The starting design is an 87-residue minibinder that lays its fourth and fifth helices against a mostly helical patch on a response regulator from Rheinheimera.

Target sequence: MTVRVLILDDSKICRIFLANYLQDLLPKAQIIQAESGDDAVAQAAKNDIQLAILDYNVPDLTGLLVANKIRQSQPGCELALLTANLMRSVEEQAEESGVRYYRKPITADVTRQILQDSHFI

Starting binder sequence: NYLLALGASKSLEERVKIILEAVEKVPPDALIKVILKSFPSFDDIWKFMAEAFKKAPPSLKAALQKFFIELHKAVKKKKKEEAARNQ

Folding the sequences together gives this model.
């Protein structure tokens, strides 16, 4: 079974870093990239997604709203928020929504932690 | 000299090889100036960043990532200045 990981970030350079770390740690994963919340929801509707790694600040939706929409279409999908947004209210909202909260910068360590917490490594 | 080699580089492969050797040894601002002056296009800079990051050994990725964040900022600034000039 191929592990498909959706990454949502409106910054192309962030997607380059995260996709590379994911591929290093989980070489057989297929990485689906989205630059908007609507695109992420659409990708999740037409692909089996085992893990979604979502930035909070995207141009059209919040990452938490995207997480809720993905959960509705794929209830078994692991959900992770990875963001530079340091507001405690965002962290608390993620916890209340059952979405794990991680902080940028995007590093090998944070990527490994997301994969370990999601039980892929 | 890494700056002279980078400025004279002709291919993506050469540029990637040079940056992987230079990124921890040469001041970032000097490397950025050479890249912005000598690389043919912003698209070539994007290809350079992606390929270099892909090929970097794990021990170098943090330093390279930090450098590429600064290079990206400089590219955005230069693009904005060129757009303003064309107004």
């Amino acid at each position: 079974m191929t592990v498909r990981v959706l990454i949502l970030d409106d910054s192309k350079i962030c997607r380059i870093f995260l996709a590379n770390y994911l591929q290093d740690l989980l070489p057989k994963a297929q990485i689906i990239q989205a630059e908007s919340g609507d695109d992420a929801v659409a990708q999740a509707a037409k692909n089996d997604i085992q893990l979604a790694i979502l930035d909070y600040n995207v141009p059209d939706l919040t990452g938490l709203l995207v997480a809720n929409k993905i959960r509705q279409s794929q209830p078994g999908c692991e959900l992770a928020l990875l963001t530079a947004n340091l507001m405690r209210s965002v962290e608390e909202q993620a916890e209340e929504s059952g979405v794990r909260y991680y902080r940028k910068p995007i590093t090998a360590d944070v990527t490994r932690q997301i994969l370990q917490d999601s039980h892929f490594i | 000299n890494y700056l002279l080699a980078l400025g004279a580089s002709k291919s993506l492969e050469e540029r990637v090889k040079i940056i992987l050797e230079a990124v921890e040894k040469v001041p970032p601002d000097a490397l950025i100036k050479v890249i912005l002056k000598s690389f043919p296009s912003f698209d070539d800079i994007w290809k350079f960043m992606a390929e270099a990051f892909k090929k970097a050994p794990p021990s170098l990725k943090a330093a390279l990532q930090k450098f590429f964040i600064e290079l990206h900022k400089a590219v955005k600034k230069k693009k904005k200045e060129e757009a303003a000039r064309n107004q």

All structures and binding outcomes described here are computed, and none is measured in a laboratory.

On binder helix 4, W46 rests against target K12, I13 and I16, M49 meets target I13, A50 meets target I16, and F53 lies across target F17, N20 and Y21. On helix 5, Q65, F68 and I69 gather around target F17, while H72 touches target I13. Binder K61 makes a hydrogen bond to target N20 and a salt bridge to target D24, and binder Q65 hydrogen-bonds to target Y21 and the backbone of target I106. Each variant swaps binder residues in the best design so far, the incumbent.

Against the target, the Q65→M + F68→W variant is predicted to perform far worse than the incumbent. Both original residues touch target F17. Methionine cannot reproduce the hydrogen bonds of Q65, and tryptophan needs more room than phenylalanine. Either could matter, but the variant has no reliable pose in which to check.

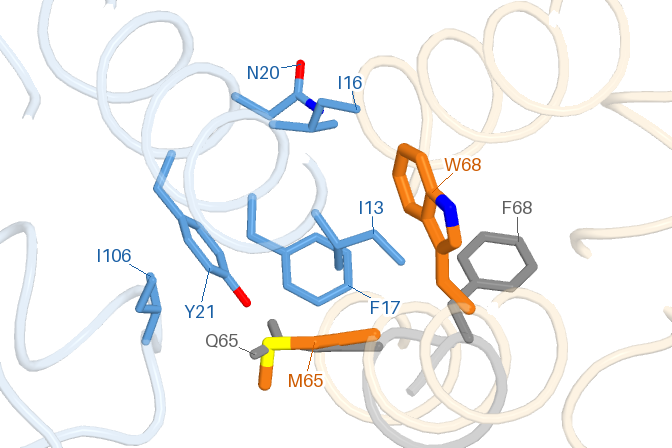
Binder swaps Q65→M + F68→W near target F17, Y21 and I106, with old side chains in gray, new ones in orange and target residues in blue. Dashes in these pictures mark polar contacts in a single prediction; only those that persist from model to model count as bonds in the text.

Carrying K54→T + I69→L + H72→M, the modelled complex appears much less stable than the incumbent. Binder K54, on helix 4, only grazes target N20, whereas I69 and H72 lean on target F17 and I13. The new side chains cannot be placed with confidence, so the cause remains open.

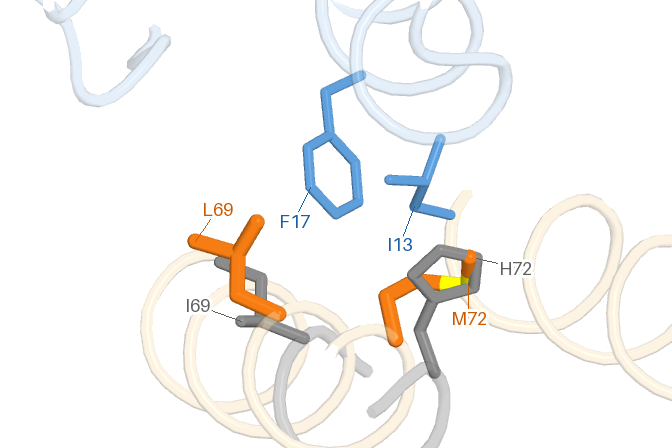
Binder swaps I69→L + H72→M beside target I13 and F17.

Relative to the incumbent, A50→L + Q65→L is expected to bind far worse. No dependable pose emerges. Leucine may crowd target I16 where the small A50 fits, and at position 65 it removes the amide that bonds to target Y21 and I106.

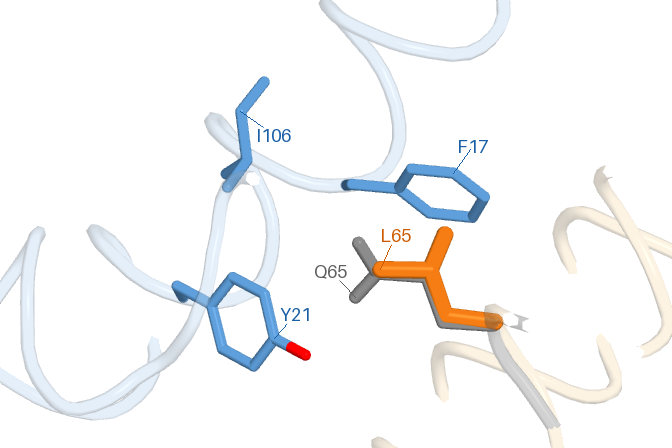
Binder swap Q65→L, overlaid on the incumbent's pose, with target F17, Y21 and I106.

With K54→R + H72→L, the binder is severely impaired in predicted binding compared with the incumbent. Arginine keeps the positive charge near target N20, while leucine replaces a polar ring beside target I13. Position 72 may prefer some polarity, although paired swaps and an uncertain pose make that a guess.

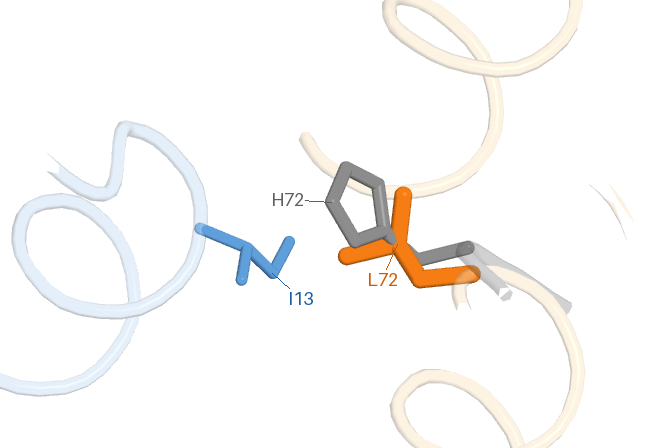
Binder swap H72→L next to target I13.

The L4→E + W46→Y variant is predicted to perform better against the target than the incumbent, and both swaps are carried forward. Position 4, on helix 1, has no lasting target contact before or after. Y46 keeps an aromatic ring against target K12 but gives up the contacts tryptophan makes with target I13 and I16. The contacts do not explain the gain, and neither swap can be credited alone.

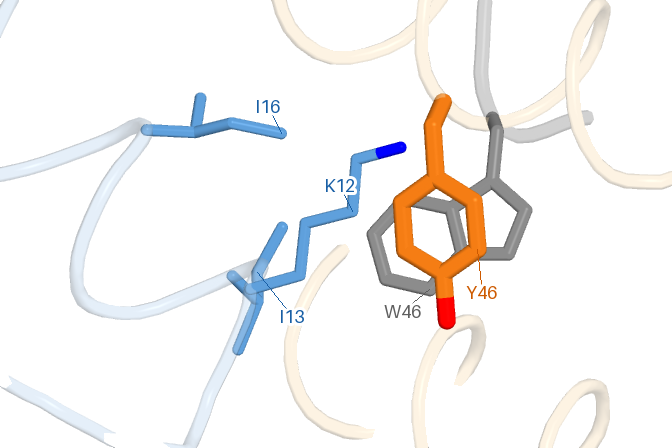
Binder swap W46→Y beside target K12, I13 and I16.

With Y46→A + F53→P, the computed complex looks far less stable than the incumbent and has no well-defined arrangement. The swaps remove the rings that cover target K12 and target F17, N20 and Y21. Proline also lacks a backbone hydrogen-bond donor and may distort helix 4.

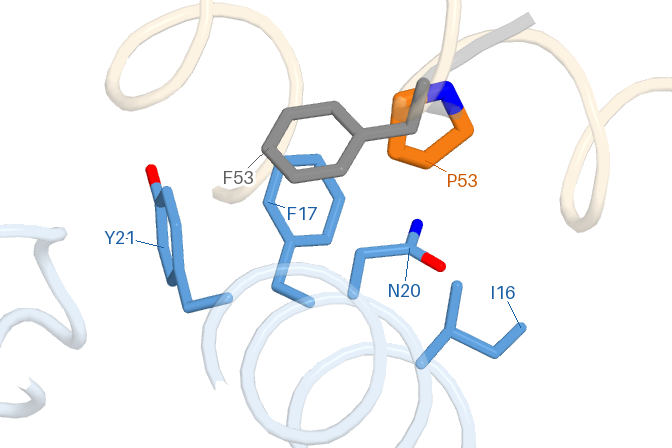
Binder swap F53→P near target I16, F17, N20 and Y21.

Compared with the incumbent, F53→Y + Q65→M is predicted to bind much worse. Tyrosine adds a hydroxyl that needs space and a polar partner where F53 meets target F17, N20 and Y21. Methionine again forfeits the hydrogen bonds of Q65. Without a trustworthy pose, both are only possible causes.

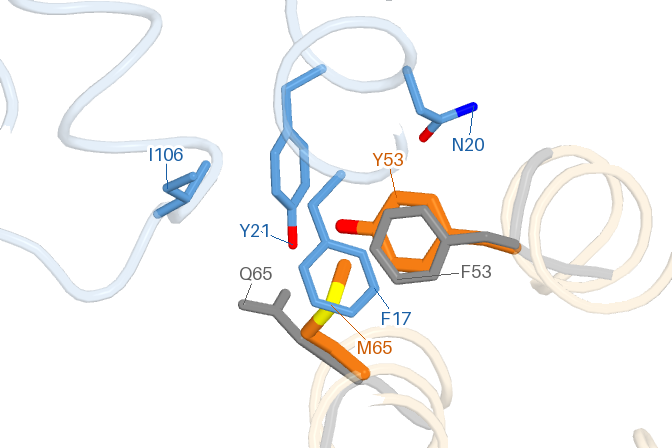
Binder swaps F53→Y + Q65→M, overlaid on the incumbent's pose, with target F17, N20, Y21 and I106.

Carrying Q65→L + I69→W, the binder falls far below the incumbent in computed binding, and its placement is uncertain. Both positions border target F17, where tryptophan may be too bulky. Every hydrophobic replacement of Q65 so far accompanies a large loss, which suggests that its hydrogen bonds matter, though it is never swapped alone.

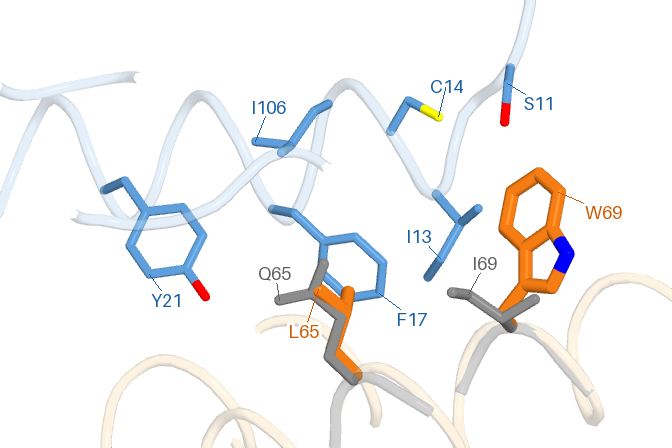
Binder swaps Q65→L + I69→W, overlaid on the incumbent's pose, with target I13, C14, F17, Y21 and I106.

Against the target, Y46→I + A50→V + F53→W performs far worse in prediction than the incumbent. These swaps reshape the face of helix 4 that runs from target K12 past I16 to Y21, and no clear pose results. Isoleucine and valine branch close to the backbone and tryptophan enlarges the ring, so a poor fit is plausible.

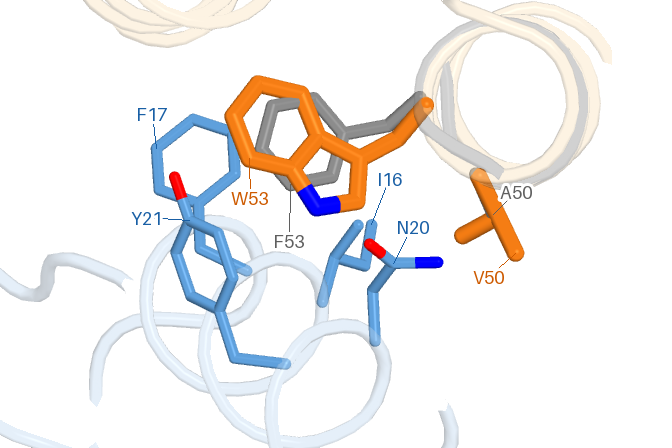
Binder swaps A50→V + F53→W, overlaid on the incumbent's pose, with target I16, F17, N20 and Y21.

Carrying M49→Q + F53→L, the modelled complex appears much less stable than the incumbent. Glutamine puts a polar amide where methionine meets the hydrophobic target I13, and leucine offers target F17 and Y21 less surface than phenylalanine does. Weaker packing is a reasonable inference, but the new geometry is unresolved.

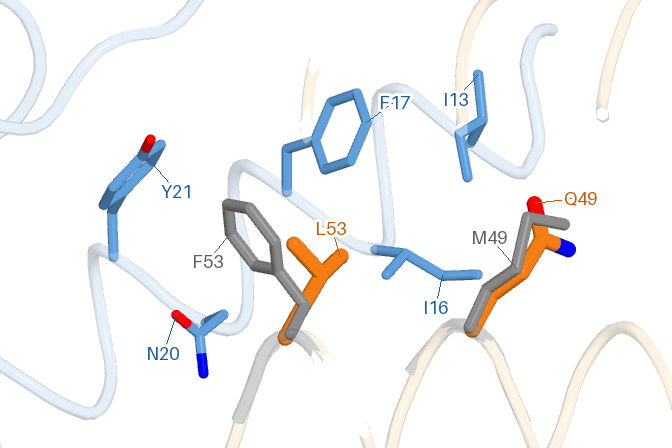
Binder swaps M49→Q + F53→L, overlaid on the incumbent's pose, with target I13, F17, N20 and Y21.

Relative to the incumbent, F53→M + K61→R + F68→Q is expected to bind far worse. Target F17 loses its aromatic partners, and the binder finds no convincing position. Arginine preserves the charge of K61, but its broader tip may suit target N20 and D24 less well.

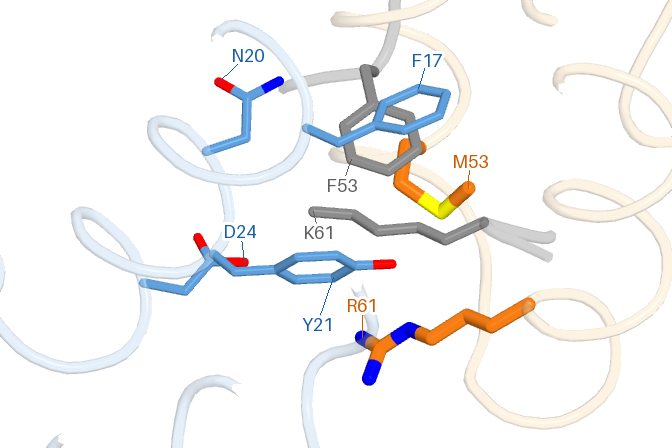
Binder swaps F53→M + K61→R near target F17, N20, Y21 and D24.

With Y2→L + A8→K, the binder is essentially unchanged from the incumbent in predicted binding, and the swaps are not kept. Both positions lie on helix 1 and make no consistent target contact in either form, which probably explains their tolerance.

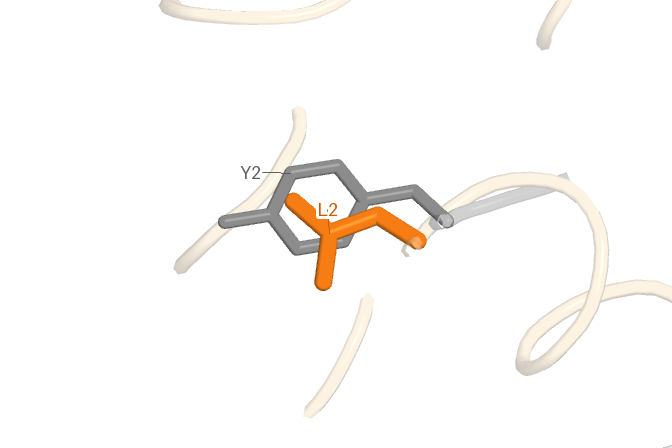
Binder swap Y2→L, with no target residue close enough to draw.

The F53→V + K61→M variant is predicted to perform far worse against the target than the incumbent. V53 touches target I16, F17 and N20 but no longer reaches target Y21. M61 rests on target F17, giving up the lysine's hydrogen bond to target N20 and salt bridge to target D24. Binder I69 also loses target F17. The new nonpolar contacts apparently do not repay these losses.

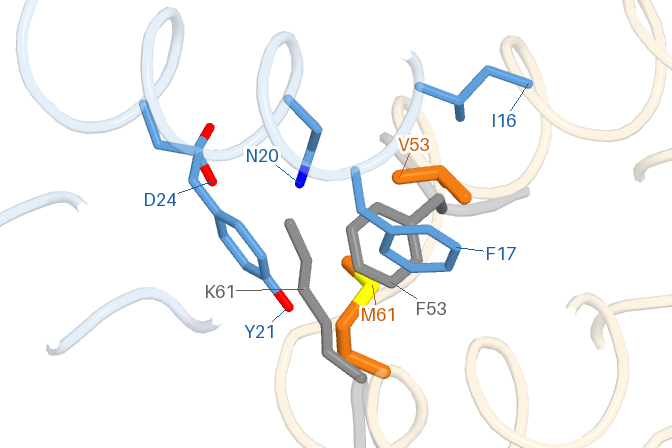
Binder swaps F53→V + K61→M beside target I16, F17, N20, Y21 and D24.

With Y46→W + K54→E, the computed complex appears far less stable than the incumbent and lacks a reliable pose. Tryptophan sits against target K12 in the starting design, so suspicion falls more on E54. Its negative charge near target N20 might repel target D24, a helical turn away, but the swap is not tested alone.

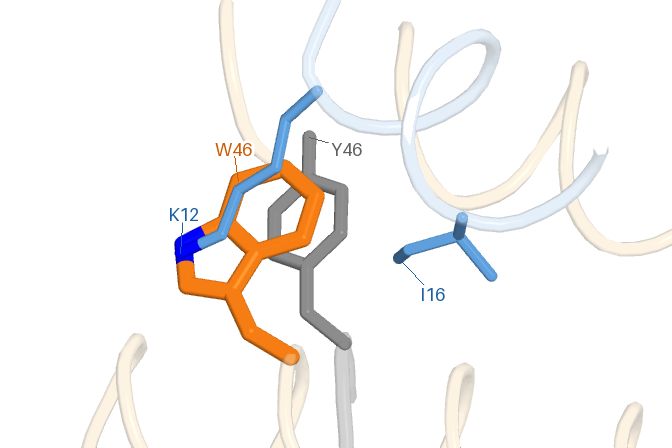
Binder swap Y46→W beside target K12 and I16.

Compared with the incumbent, D43→E + K61→S + I69→T is predicted to bind much worse. D43, on helix 4, only brushes target K12, and glutamate keeps its charge. The pose is uncertain, but the likelier culprits are serine, which cannot form a salt bridge with target D24, and threonine, which offers target F17 less hydrophobic surface.

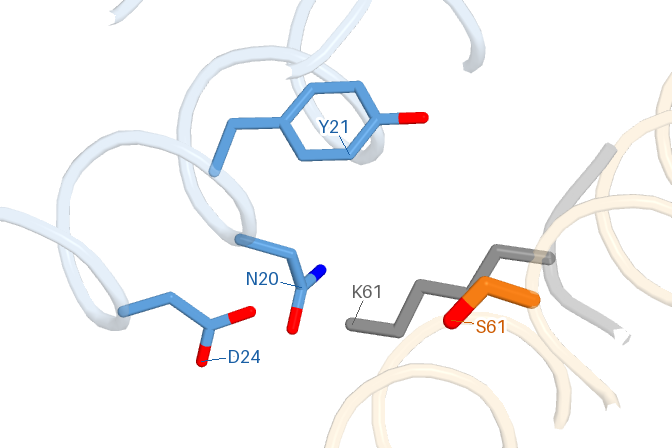
Binder swap K61→S near target N20, Y21 and D24.

Carrying K54→N + H72→N, the binder roughly matches the incumbent in computed binding, so the incumbent stays. N54 grazes target N20 as lysine does, and N72 preserves the contact with target I13. Neither original side chain seems essential when a neutral polar one takes its place.

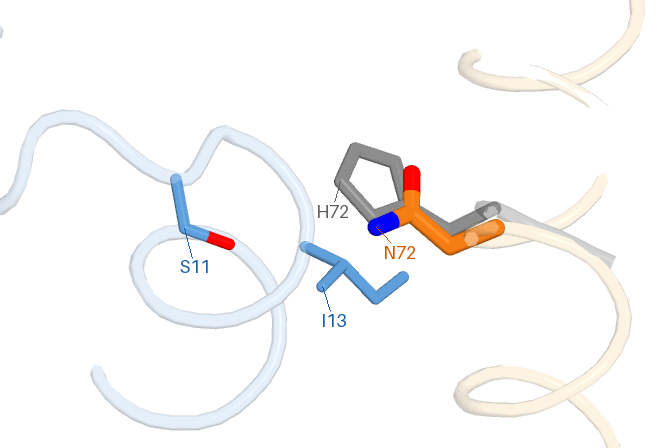
Binder swap H72→N beside target S11 and I13.

Against the target, F53→L + H72→E is predicted to perform far worse than the incumbent. E72 still touches target I13, adds packing and a hydrogen bond with target S11, and bonds to the backbone of target K12. However, L53 keeps only target F17, binder K61 loses its salt bridge to target D24, and binder F68 leaves target F17. These losses may outweigh anything the glutamate contributes.

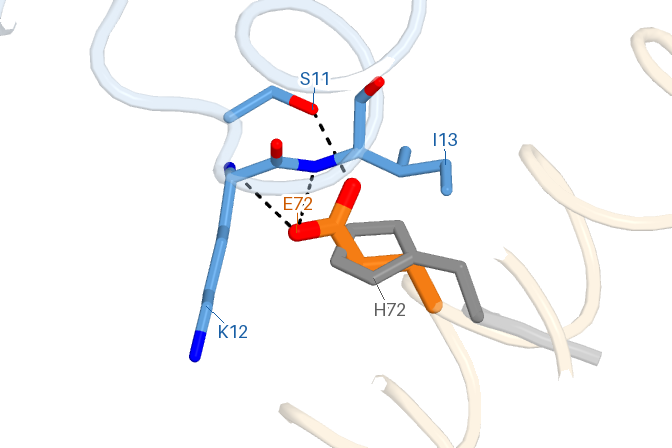
Binder swap H72→E beside target S11, K12 and I13.

Carrying I69→L + H72→E, the modelled complex appears more stable than the incumbent, and both swaps are kept. L69 takes over the contact with target F17. Where histidine simply rests on target I13, E72 packs against target S11 and I13 and hydrogen-bonds to target S11 and the backbone of target K12 and I13. A target helix begins here, and its exposed backbone NH groups are natural partners for a carboxylate.

Elsewhere, binder K76 gains a hydrogen bond to the backbone of target D10, K61 gains contact with target Y21 but loses its salt bridge, and Q65 loses its bond to target Y21. The contrast with the previous variant suggests that E72 is useful when F53 is intact, although L69 may share the credit.

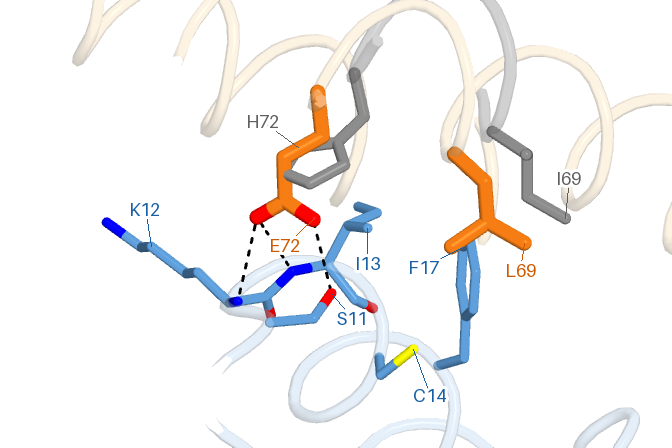
Binder swaps I69→L + H72→E near target S11, K12, I13, C14 and F17.

Relative to the incumbent, D44→E + A52→V + K76→E is expected to bind better, and all three swaps are kept. Positions 44 and 52, on helix 4, have no lasting target contact before or after. E76, on helix 5, gives up the lysine's bond to target D10, while binder Q65 regains its bond to target Y21. Indirect effects on helix stability or charge are possible, but the contacts do not single out a cause.

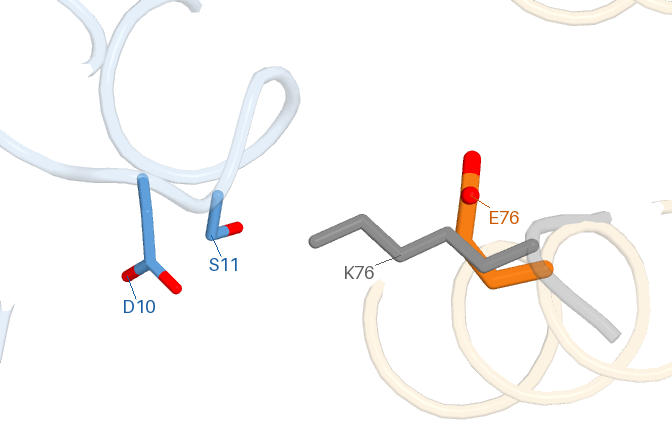
Binder swap K76→E near target D10 and S11.

This variant is the best design overall, carrying L4→E + D44→E + W46→Y + A52→V + I69→L + H72→E + K76→E. It is predicted to bind far better than the start, through a confidently modelled interface that again includes the salt bridge from binder K61 to target D24.

Final binder sequence: NYLEALGASKSLEERVKIILEAVEKVPPDALIKVILKSFPSFDEIYKFMAEVFKKAPPSLKAALQKFFLELEKAVEKKKKEEAARNQ

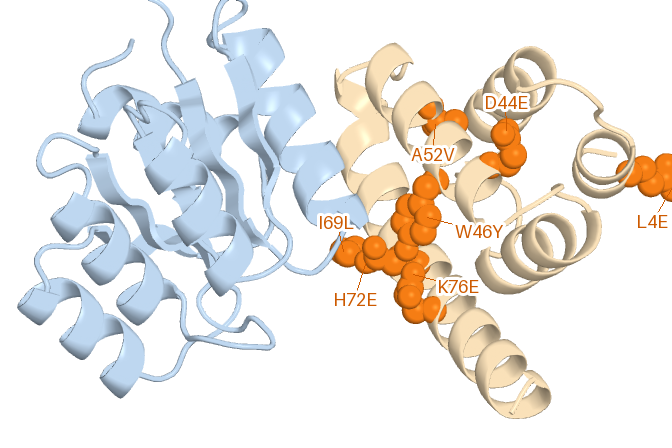
The whole final complex, with the target in pale blue, the binder in pale orange and side chains that differ from the start as orange spheres.

For this target, the predictions favor a closely fitted hydrophobic face over target I13, I16 and F17. The binder supplies it with phenylalanines at 53 and 68, methionine at 49, a small alanine at 50 and an aliphatic residue such as leucine at 69, flanked by tyrosine at 46 against target K12. They also favor specific polar partners around that face: binder K61 for target N20 and D24, binder Q65 for target Y21 and the I106 backbone, and binder E72 for target S11 and the start of the helix that follows.

The predictions disfavor variants that replace binder F53 or K61, make position 65 or 72 hydrophobic, or enlarge A50, although each warning rests on combined swaps. They lean toward preserving the central packing and its hydrogen bonds while refining the edges of the interface.